# Design review: a minibinder for a CENP-V/GFA domain-containing protein

The target is a CENP-V/GFA domain-containing protein from Pseudomonadota.

Target sequence: MEKKIEGSCLCGNVKISSDGEPQMTAVCHCKSCQKQTGTAFSIVVGVAEHSLQVEGVEFLGEFAGQGDSGSKVSRKFCKNCGSPVFSVLEAFPGAAFIKAGTLEDTSWLAPNMHMWCDASQPWISFPEDIPCFAKNPVSE

Starting binder sequence: NKYRRALVRLARFMIKIAPLSDDDRRRLSEAAERTARDGESGELSDAETERILREIMREVMRKMAQ

Here is the predicted structure of the unmutated complex.
Amino acid sequence: MEKKIEGSCLCGNVKISSDGEPQMTAVCHCKSCQKQTGTAFSIVVGVAEHSLQVEGVEFLGEFAGQGDSGSKVSRKFCKNCGSPVFSVLEAFPGAAFIKAGTLEDTSWLAPNMHMWCDASQPWISFPEDIPCFAKNPVSE
Amino acid sequence: NKYRRALVRLARFMIKIAPLSDDDRRRLSEAAERTARDGESGELSDAETERILREIMREVMRKMAQ
Repeated sequence: MEKKIEGSCLCGNVKISSDGEPQMTAVCHCKSCQKQTGTAFSIVVGVAEHSLQVEGVEFLGEFAGQGDSGSKVSRKFCKNCGSPVFSVLEAFPGAAFIKAGTLEDTSWLAPNMHMWCDASQPWISFPEDIPCFAKNPVSE
Repeated sequence: NKYRRALVRLARFMIKIAPLSDDDRRRLSEAAERTARDGESGELSDAETERILREIMREVMRKMAQ
């Protein structure tokens, strides 16, 4: 297999891929991620934005806003099925953060960190060997 | 220290993917790698290592805001 980054939204209209190796895998517990995903947290895979290929762009929607840190966030989703697909963050220039749930093969997925743990759901347990940052590890 | 290791990885990621000039990328990468080595060897405490890595990452952000 040449690509670990290959996936789609729920309906298949938006497809993504990247030739690069995953650079960063994180779990974000912030309230914005909880609202956007409808789950307890978001699992994201960071890649270089220029390496990300997107098919079905006519189905790709955007919600531009601010994250919990106040930095600008562009959240991309499928307009047909609502699946969140990836985000671009002002705080991480040049990166795209893919929603791990869109990926076809996640057998390699091993998060390196948890972020915004202050907002985590109280029933979540964290692995001992993975750091859990209270907020954004860079700007705070 | 798991926090030190995670910050090293994050700094490397930010320096690699940010649209920095070649000179800035070289300078910041050398600083991050030196800081990582000094933290691993114990020449810097974990707290000092983490502080310096965060400053390096904030410098990446400042360069992108110009």

Every structure and binding outcome here is predicted from a computed model of the interface, not measured.

## 1. Pro19Ile and Arg54Tyr

The binder's Pro19, in a loop, rests on target Pro93, and its Arg54, in helix 3, hydrogen-bonds to the backbone of target Pro137. With both edits in place, predicted binding is weaker than for the parent sequence, here the starting binder.

Tyr54 keeps the bond and lies against target Pro137 and Val138, but Ile19 makes no lasting contact and binder Ile17 loses target Gly94. Removing the rigid proline may unsettle the loop, though neither edit is isolated.

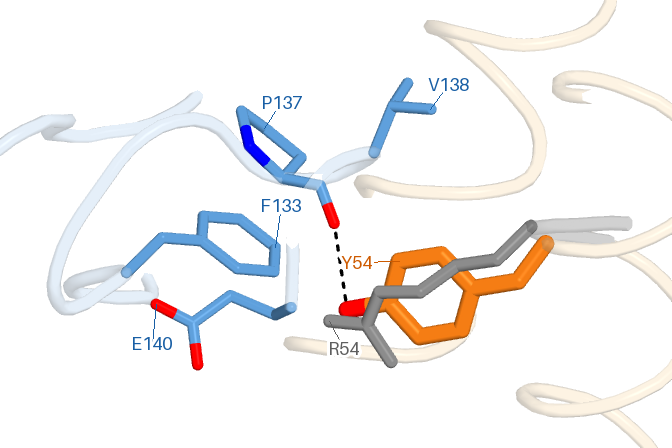
Arg54Tyr near target Pro137 and Val138, with the old side chain gray, the new one orange and target residues blue. Throughout, dashed lines are the polar contacts of just the one model drawn; the text follows the consensus of the predictions, so the two can differ.

## 2. Ile17Val

Binder Ile17, in helix 1, sits against target Ala48, Gly94 and Ala95. The edit to valine tightens the binder's predicted hold and is carried forward.

Val17 touches the same residues, so the contacts alone do not explain the gain. A shorter branched side chain may fit this spot with less crowding.

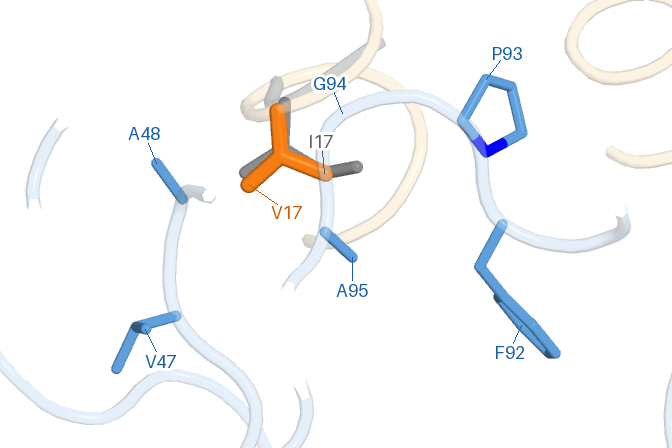
Ile17Val beside target Ala48, Gly94 and Ala95.

## 3. Val17Gly

Glycine replaces the binder valine that covers target Ala48, Gly94 and Ala95. This design, set against the parent sequence, is predicted to be a far weaker binder, so Val17 stays.

Gly17 only grazes target Pro93 and Gly94, and binder Lys16 stops packing against target Gln23. Glycine probably leaves the patch unfilled and may also destabilize the helix.

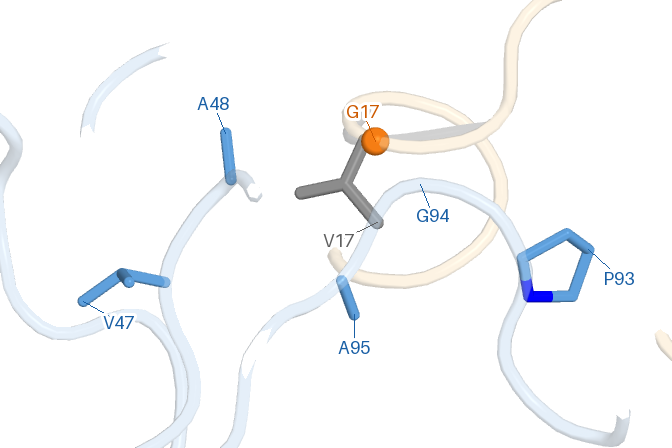
Val17Gly with target Ala48, Pro93, Gly94 and Ala95.

## 4. Ile52Arg and Met61Arg

In binder helix 3, Ile52 has no stable target contact and Met61 touches target Ala91. With both arginines in place, modelled binding is stronger, and both join the parent sequence.

Arg61 keeps that contact, hydrogen-bonds to the Ala91 backbone and reaches target Val138, while binder Leu10 gains target Phe92. Arg52 stays off the interface. A long side chain donating to a backbone carbonyl is a plausible cause, but the credit belongs to the pair.

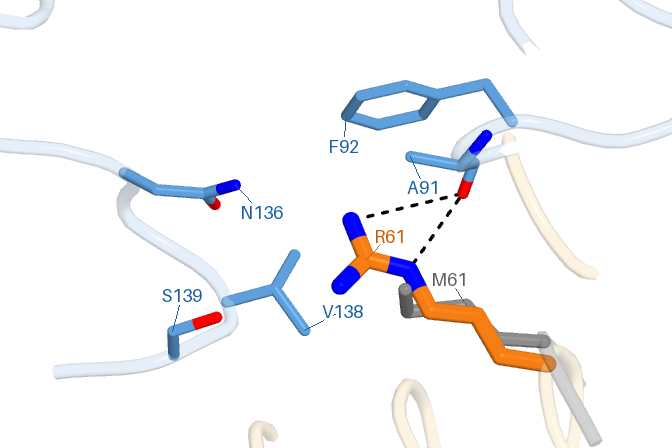
Met61Arg near target Ala91, Phe92 and Val138.

## 5. Lys2Glu and Lys16His

Binder Lys2 hydrogen-bonds to the backbone of target Glu128 and lies along Asp129, Ile130 and Pro131. Binder Lys16 bonds to target Gln23. The edits leave the predicted hold neither tighter nor looser and are not kept.

Glu2 retains only target Asp129 and Pro131, and His16 disengages. The lost bonds appear to be worth little, perhaps because water competes for them.

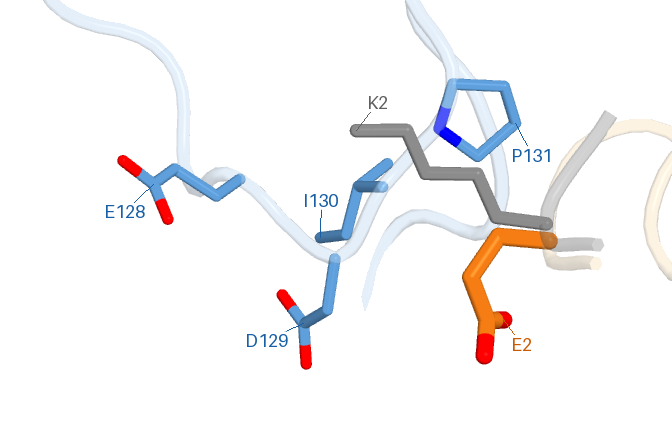
Lys2Glu alongside target Glu128 to Pro131.

## 6. Phe13Asn and Arg61Leu

Binder Phe13, in helix 1, nestles among target Gln23, Met24, Gly46, Val47, Ala95 and Phe97. Binder Arg61 bonds to target Ala91 and touches Val138. Against the parent sequence, this design is a weaker predicted binder.

Asn13 contacts only target Gln23, bonding to its backbone, and Leu61 touches target Ala91 and Pro93 without a hydrogen bond. Binder Leu10 also loses target Met24. Uncovering this largely nonpolar strand surface is a likely cost, though either edit may contribute.

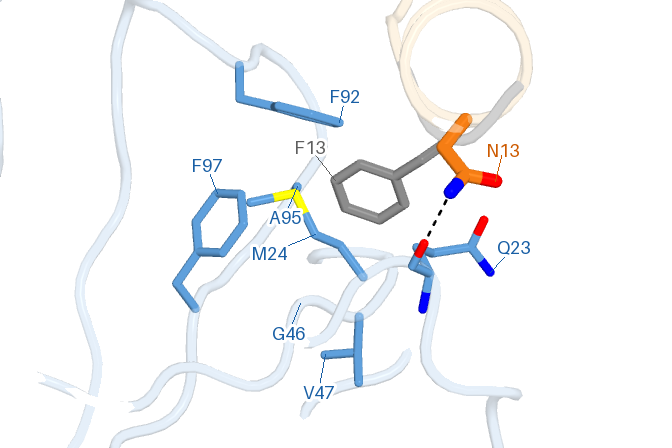
Phe13Asn among target Gln23, Met24, Ala95 and Phe97.

## 7. Phe13Leu

This edit changes only the binder ring that spans the target's strands around Met24 and Phe97. With leucine in place, computed binding is weaker than for the parent sequence, which keeps Phe13.

Leu13 touches target Gln23, Met24 and Phe92 but misses Gly46, Val47, Ala95 and Phe97. Hydrophobicity alone seems insufficient without the reach and flat face of the ring.

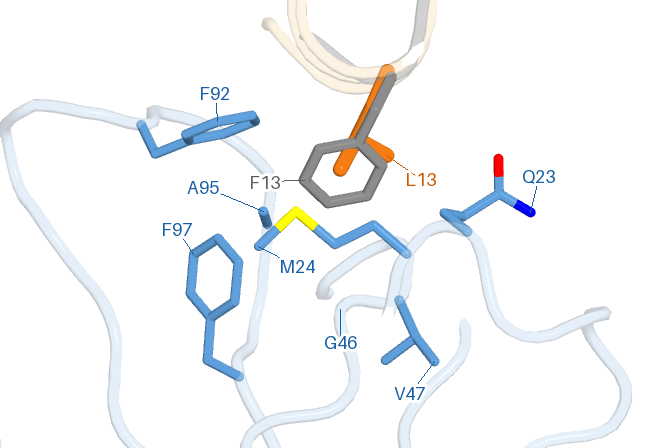
Phe13Leu among target Gln23, Met24, Phe92 and Phe97.

## 8. Arg5Tyr and Lys16Ser

Binder Arg5 has no consistent target partner, while Lys16 leans on and bonds to target Gln23. The edits neither tighten nor loosen the modelled hold, and the parent sequence stands.

Tyr5 remains unengaged, Ser16 keeps the bond without the packing, and binder Leu10 loses target Phe92. Lysine's length seems dispensable at position 16.

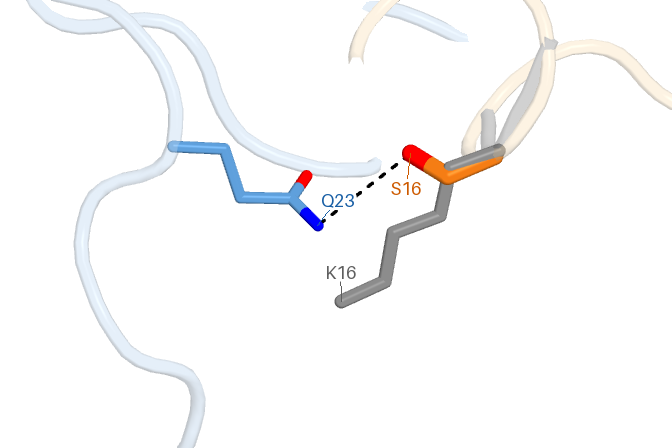
Lys16Ser next to target Gln23.

## 9. Tyr3Lys and Arg54Asn

Binder Tyr3 covers target Pro131, Cys132 and Phe133, bonding to the Cys132 backbone. Binder Arg54 bonds to target Pro137 and touches Val138 and Glu140. The design is predicted to be equivalent to the parent sequence and is set aside.

Lys3 still meets target Pro131 and Phe133, while Asn54 and binder Arg58 now bond to target Ser139. These new bonds may offset the lost ones.

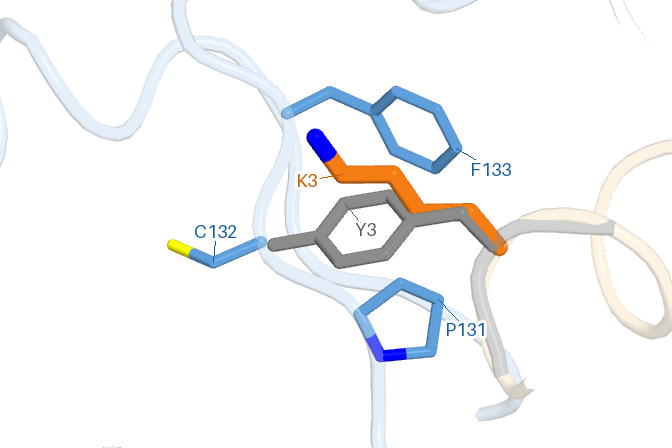
Tyr3Lys beside target Pro131, Cys132 and Phe133.

## 10. Glu50Met and Met64Ala

In binder helix 3, Glu50 lies off the interface and Met64 touches target Pro93. With both edits in place, predicted binding is stronger, and both are carried forward.

Ala64 still touches Pro93 and Met50 finds no lasting partner, so the contacts do not explain the gain. Helix stability or a closer approach could matter, and neither edit can be credited alone.

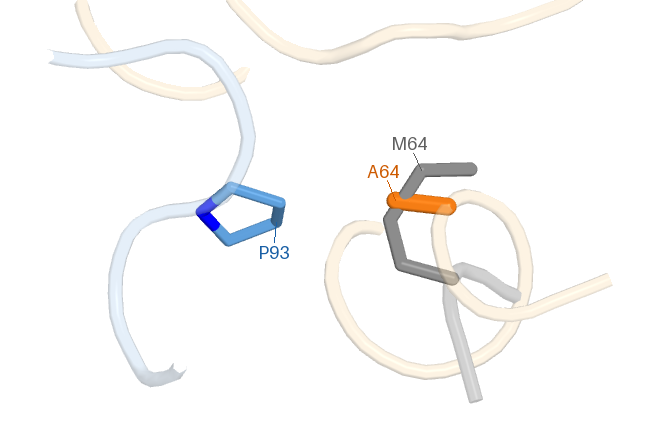
Met64Ala beside target Pro93.

## 11. Glu43Ala and Thr49Ser

Neither binder Glu43, in a loop, nor Thr49, in helix 3, engages the target. The edits make the expected hold neither tighter nor looser and are dropped.

The new residues also stay off the interface, which probably accounts for the result.

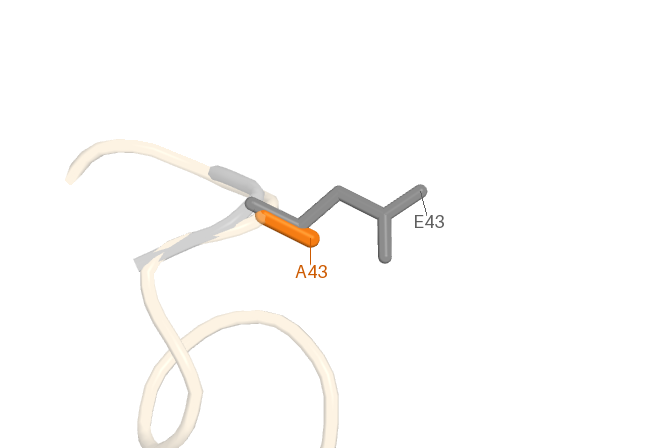
Glu43Ala, with no target residue near enough to draw.

## 12. Lys2Ile and Arg9Met

Binder Lys2 runs along target Glu128 to Pro131, and binder Arg9 touches target Asn112. Set against the parent sequence, this design is an equivalent binder in the model and is not adopted.

Ile2 loses the bond to target Glu128, but both new residues keep the old packing. Positive charge appears unnecessary at these positions.

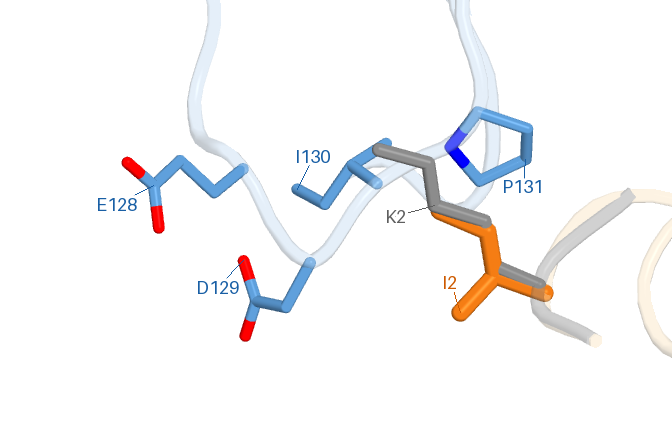
Lys2Ile alongside target Glu128 to Pro131.

## 13. Tyr3Leu and Ala18Trp

Binder Tyr3 spans target Pro131 to Phe133, and the binder's loop residue Ala18 touches target Pro93. With these edits in place, predicted binding is weaker than for the parent sequence.

Leu3 keeps only target Phe133, while Trp18 reaches target Phe92, Pro93 and Val138. Despite some gains nearby, binder Ala6, Leu7 and Leu10 lose target Phe133, Pro137 and Met24, respectively. The bulky indole may displace helix 1, though losing the tyrosine could also matter.

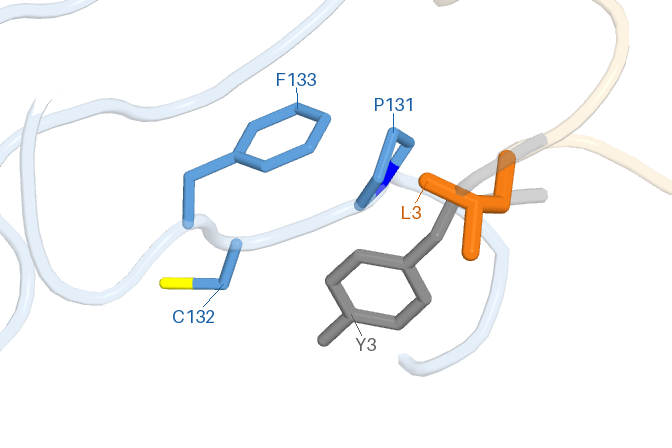
Tyr3Leu beside target Pro131, Cys132 and Phe133.

## 14. Lys2Arg

Arginine replaces the binder lysine bonded to the backbone of target Glu128. The computed hold is neither tighter nor looser, so Lys2 stays.

Arg2 reproduces the bond and the packing along target Asp129 to Pro131, as might be expected of another long, basic side chain.

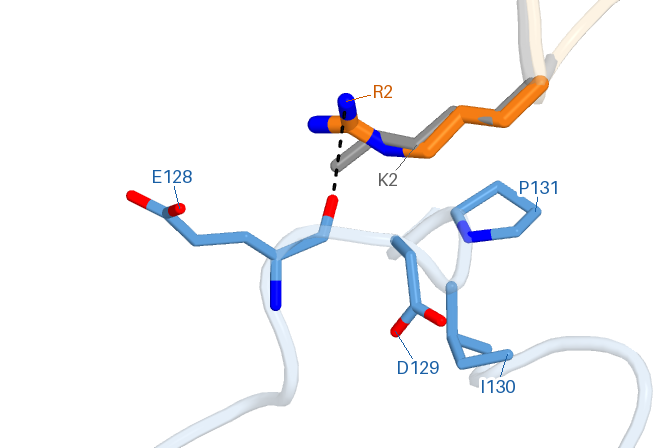
Lys2Arg alongside target Glu128 to Pro131.

## 15. Ala6Ile and Arg54Lys

Binder Ala6 touches target Phe133, and binder Arg54 engages target Pro137 and Val138. This design is predicted to match the parent sequence and is not kept.

Ile6 adds target Met24, Asn112, Met113 and Pro131, but Lys54 loses the backbone bond and only brushes the target. Binder Arg9 and Lys16 lose their packing too. Gains and losses may cancel.

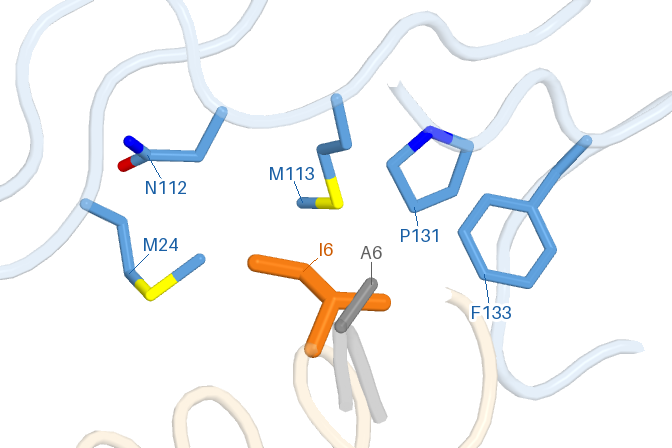
Ala6Ile among target Met24, Asn112, Met113, Pro131 and Phe133.

## 16. Lys2Ile

Binder Lys2, which bonds to target Glu128, now changes to isoleucine without a second edit. Predicted binding is about the same as for the parent sequence, which is retained.

Ile2 gives up the bond but still lies along target Asp129 to Pro131, suggesting that neither the bond nor the charge is essential.

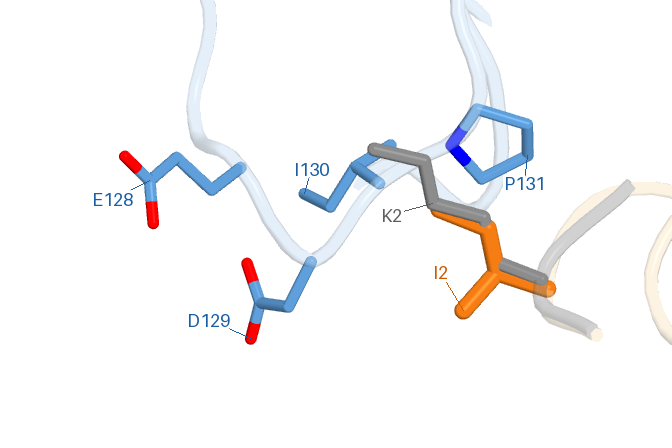
Lys2Ile with target Glu128, Asp129, Ile130 and Pro131.

## 17. Asn1Asp

Asn1, at the binder's N-terminus, makes no persistent target contact. The edit neither tightens nor loosens the predicted hold and is left out.

Asp1 is equally unengaged, so its charge probably has little to act on.

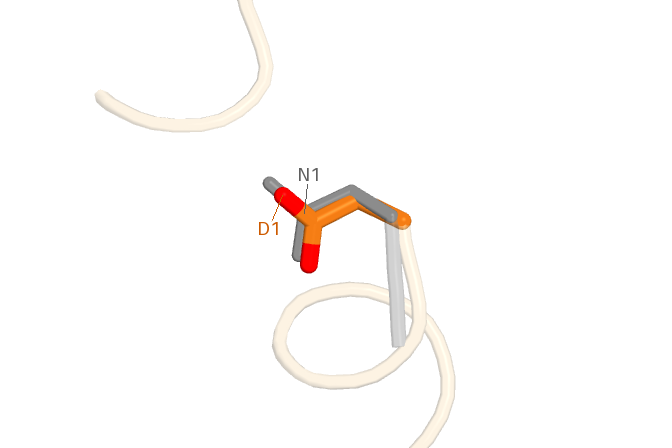
Asn1Asp, with no target residue close enough to show.

## 18. Arg9Tyr and Val17Thr

Binder Arg9 touches target Asn112, and binder Val17 covers target Ala48, Gly94 and Ala95. Set against the parent sequence, this design is an equivalent predicted binder and is not adopted.

Tyr9 bonds to target Asn112 and adds Met24 and Met113. Thr17 keeps target Ala48 but trades Gly94 and Ala95 for Pro22. Threonine's valine-like shape may suffice, or the tyrosine may mask a cost.

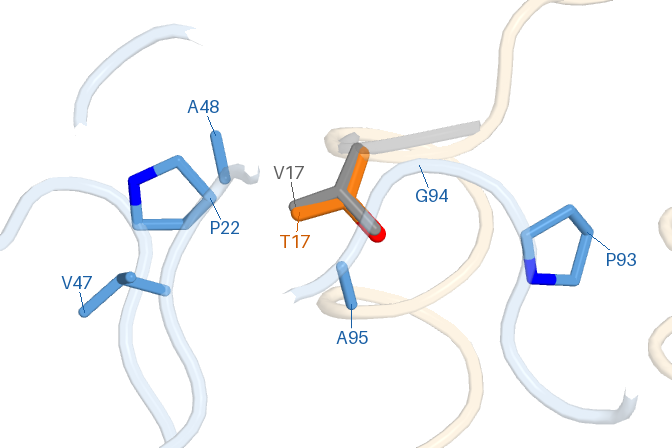
Val17Thr near target Pro22, Ala48, Gly94 and Ala95.

## The best design and what the predictions favor

Design 10 ranks best, carrying Ile17Val, Glu50Met, Ile52Arg, Met61Arg and Met64Ala. It is predicted to bind far better than the start, and its interface is modelled with confidence.

Final binder sequence: NKYRRALVRLARFMIKVAPLSDDDRRRLSEAAERTARDGESGELSDAETMRRLREIMREVRRKAAQ

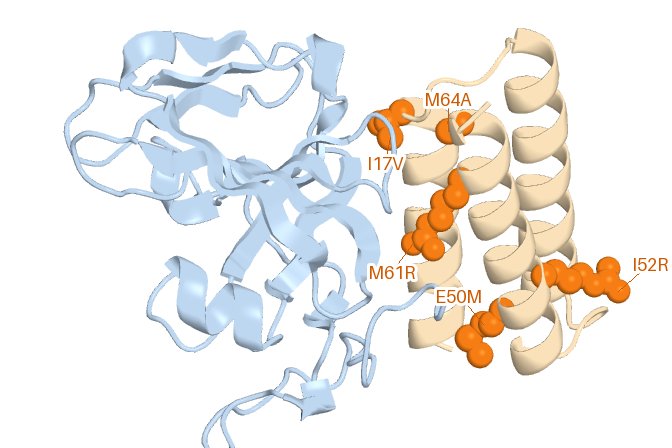
The final complex, with the target pale blue, the binder pale orange and side chains that differ from the start as orange spheres.

The predictions favor a binder whose helix 1 fits closely against the target's nonpolar surface. The clearest preferences are an aromatic Phe13 across the target's strands and a small, branched Val17 against target Ala48, Gly94 and Ala95. Binder Leu7, Leu10 and Met14 add hydrophobic contacts but are untested.

In helix 3, the predictions favor Arg61 bonding to the backbone of target Ala91, and a small Ala64 beside target Pro93. Their benefit is seen only together with binder Arg52 and Met50, respectively, so the pairs are best kept intact. Binder position 2 accepts varied side chains, as do 9 and 16 in paired edits.

The edits to avoid are those that shrink Phe13 or strip the side chain from position 17. On less certain, paired evidence, the predictions also favor keeping the binder's Ala18 small and its Pro19 in place against target Pro93.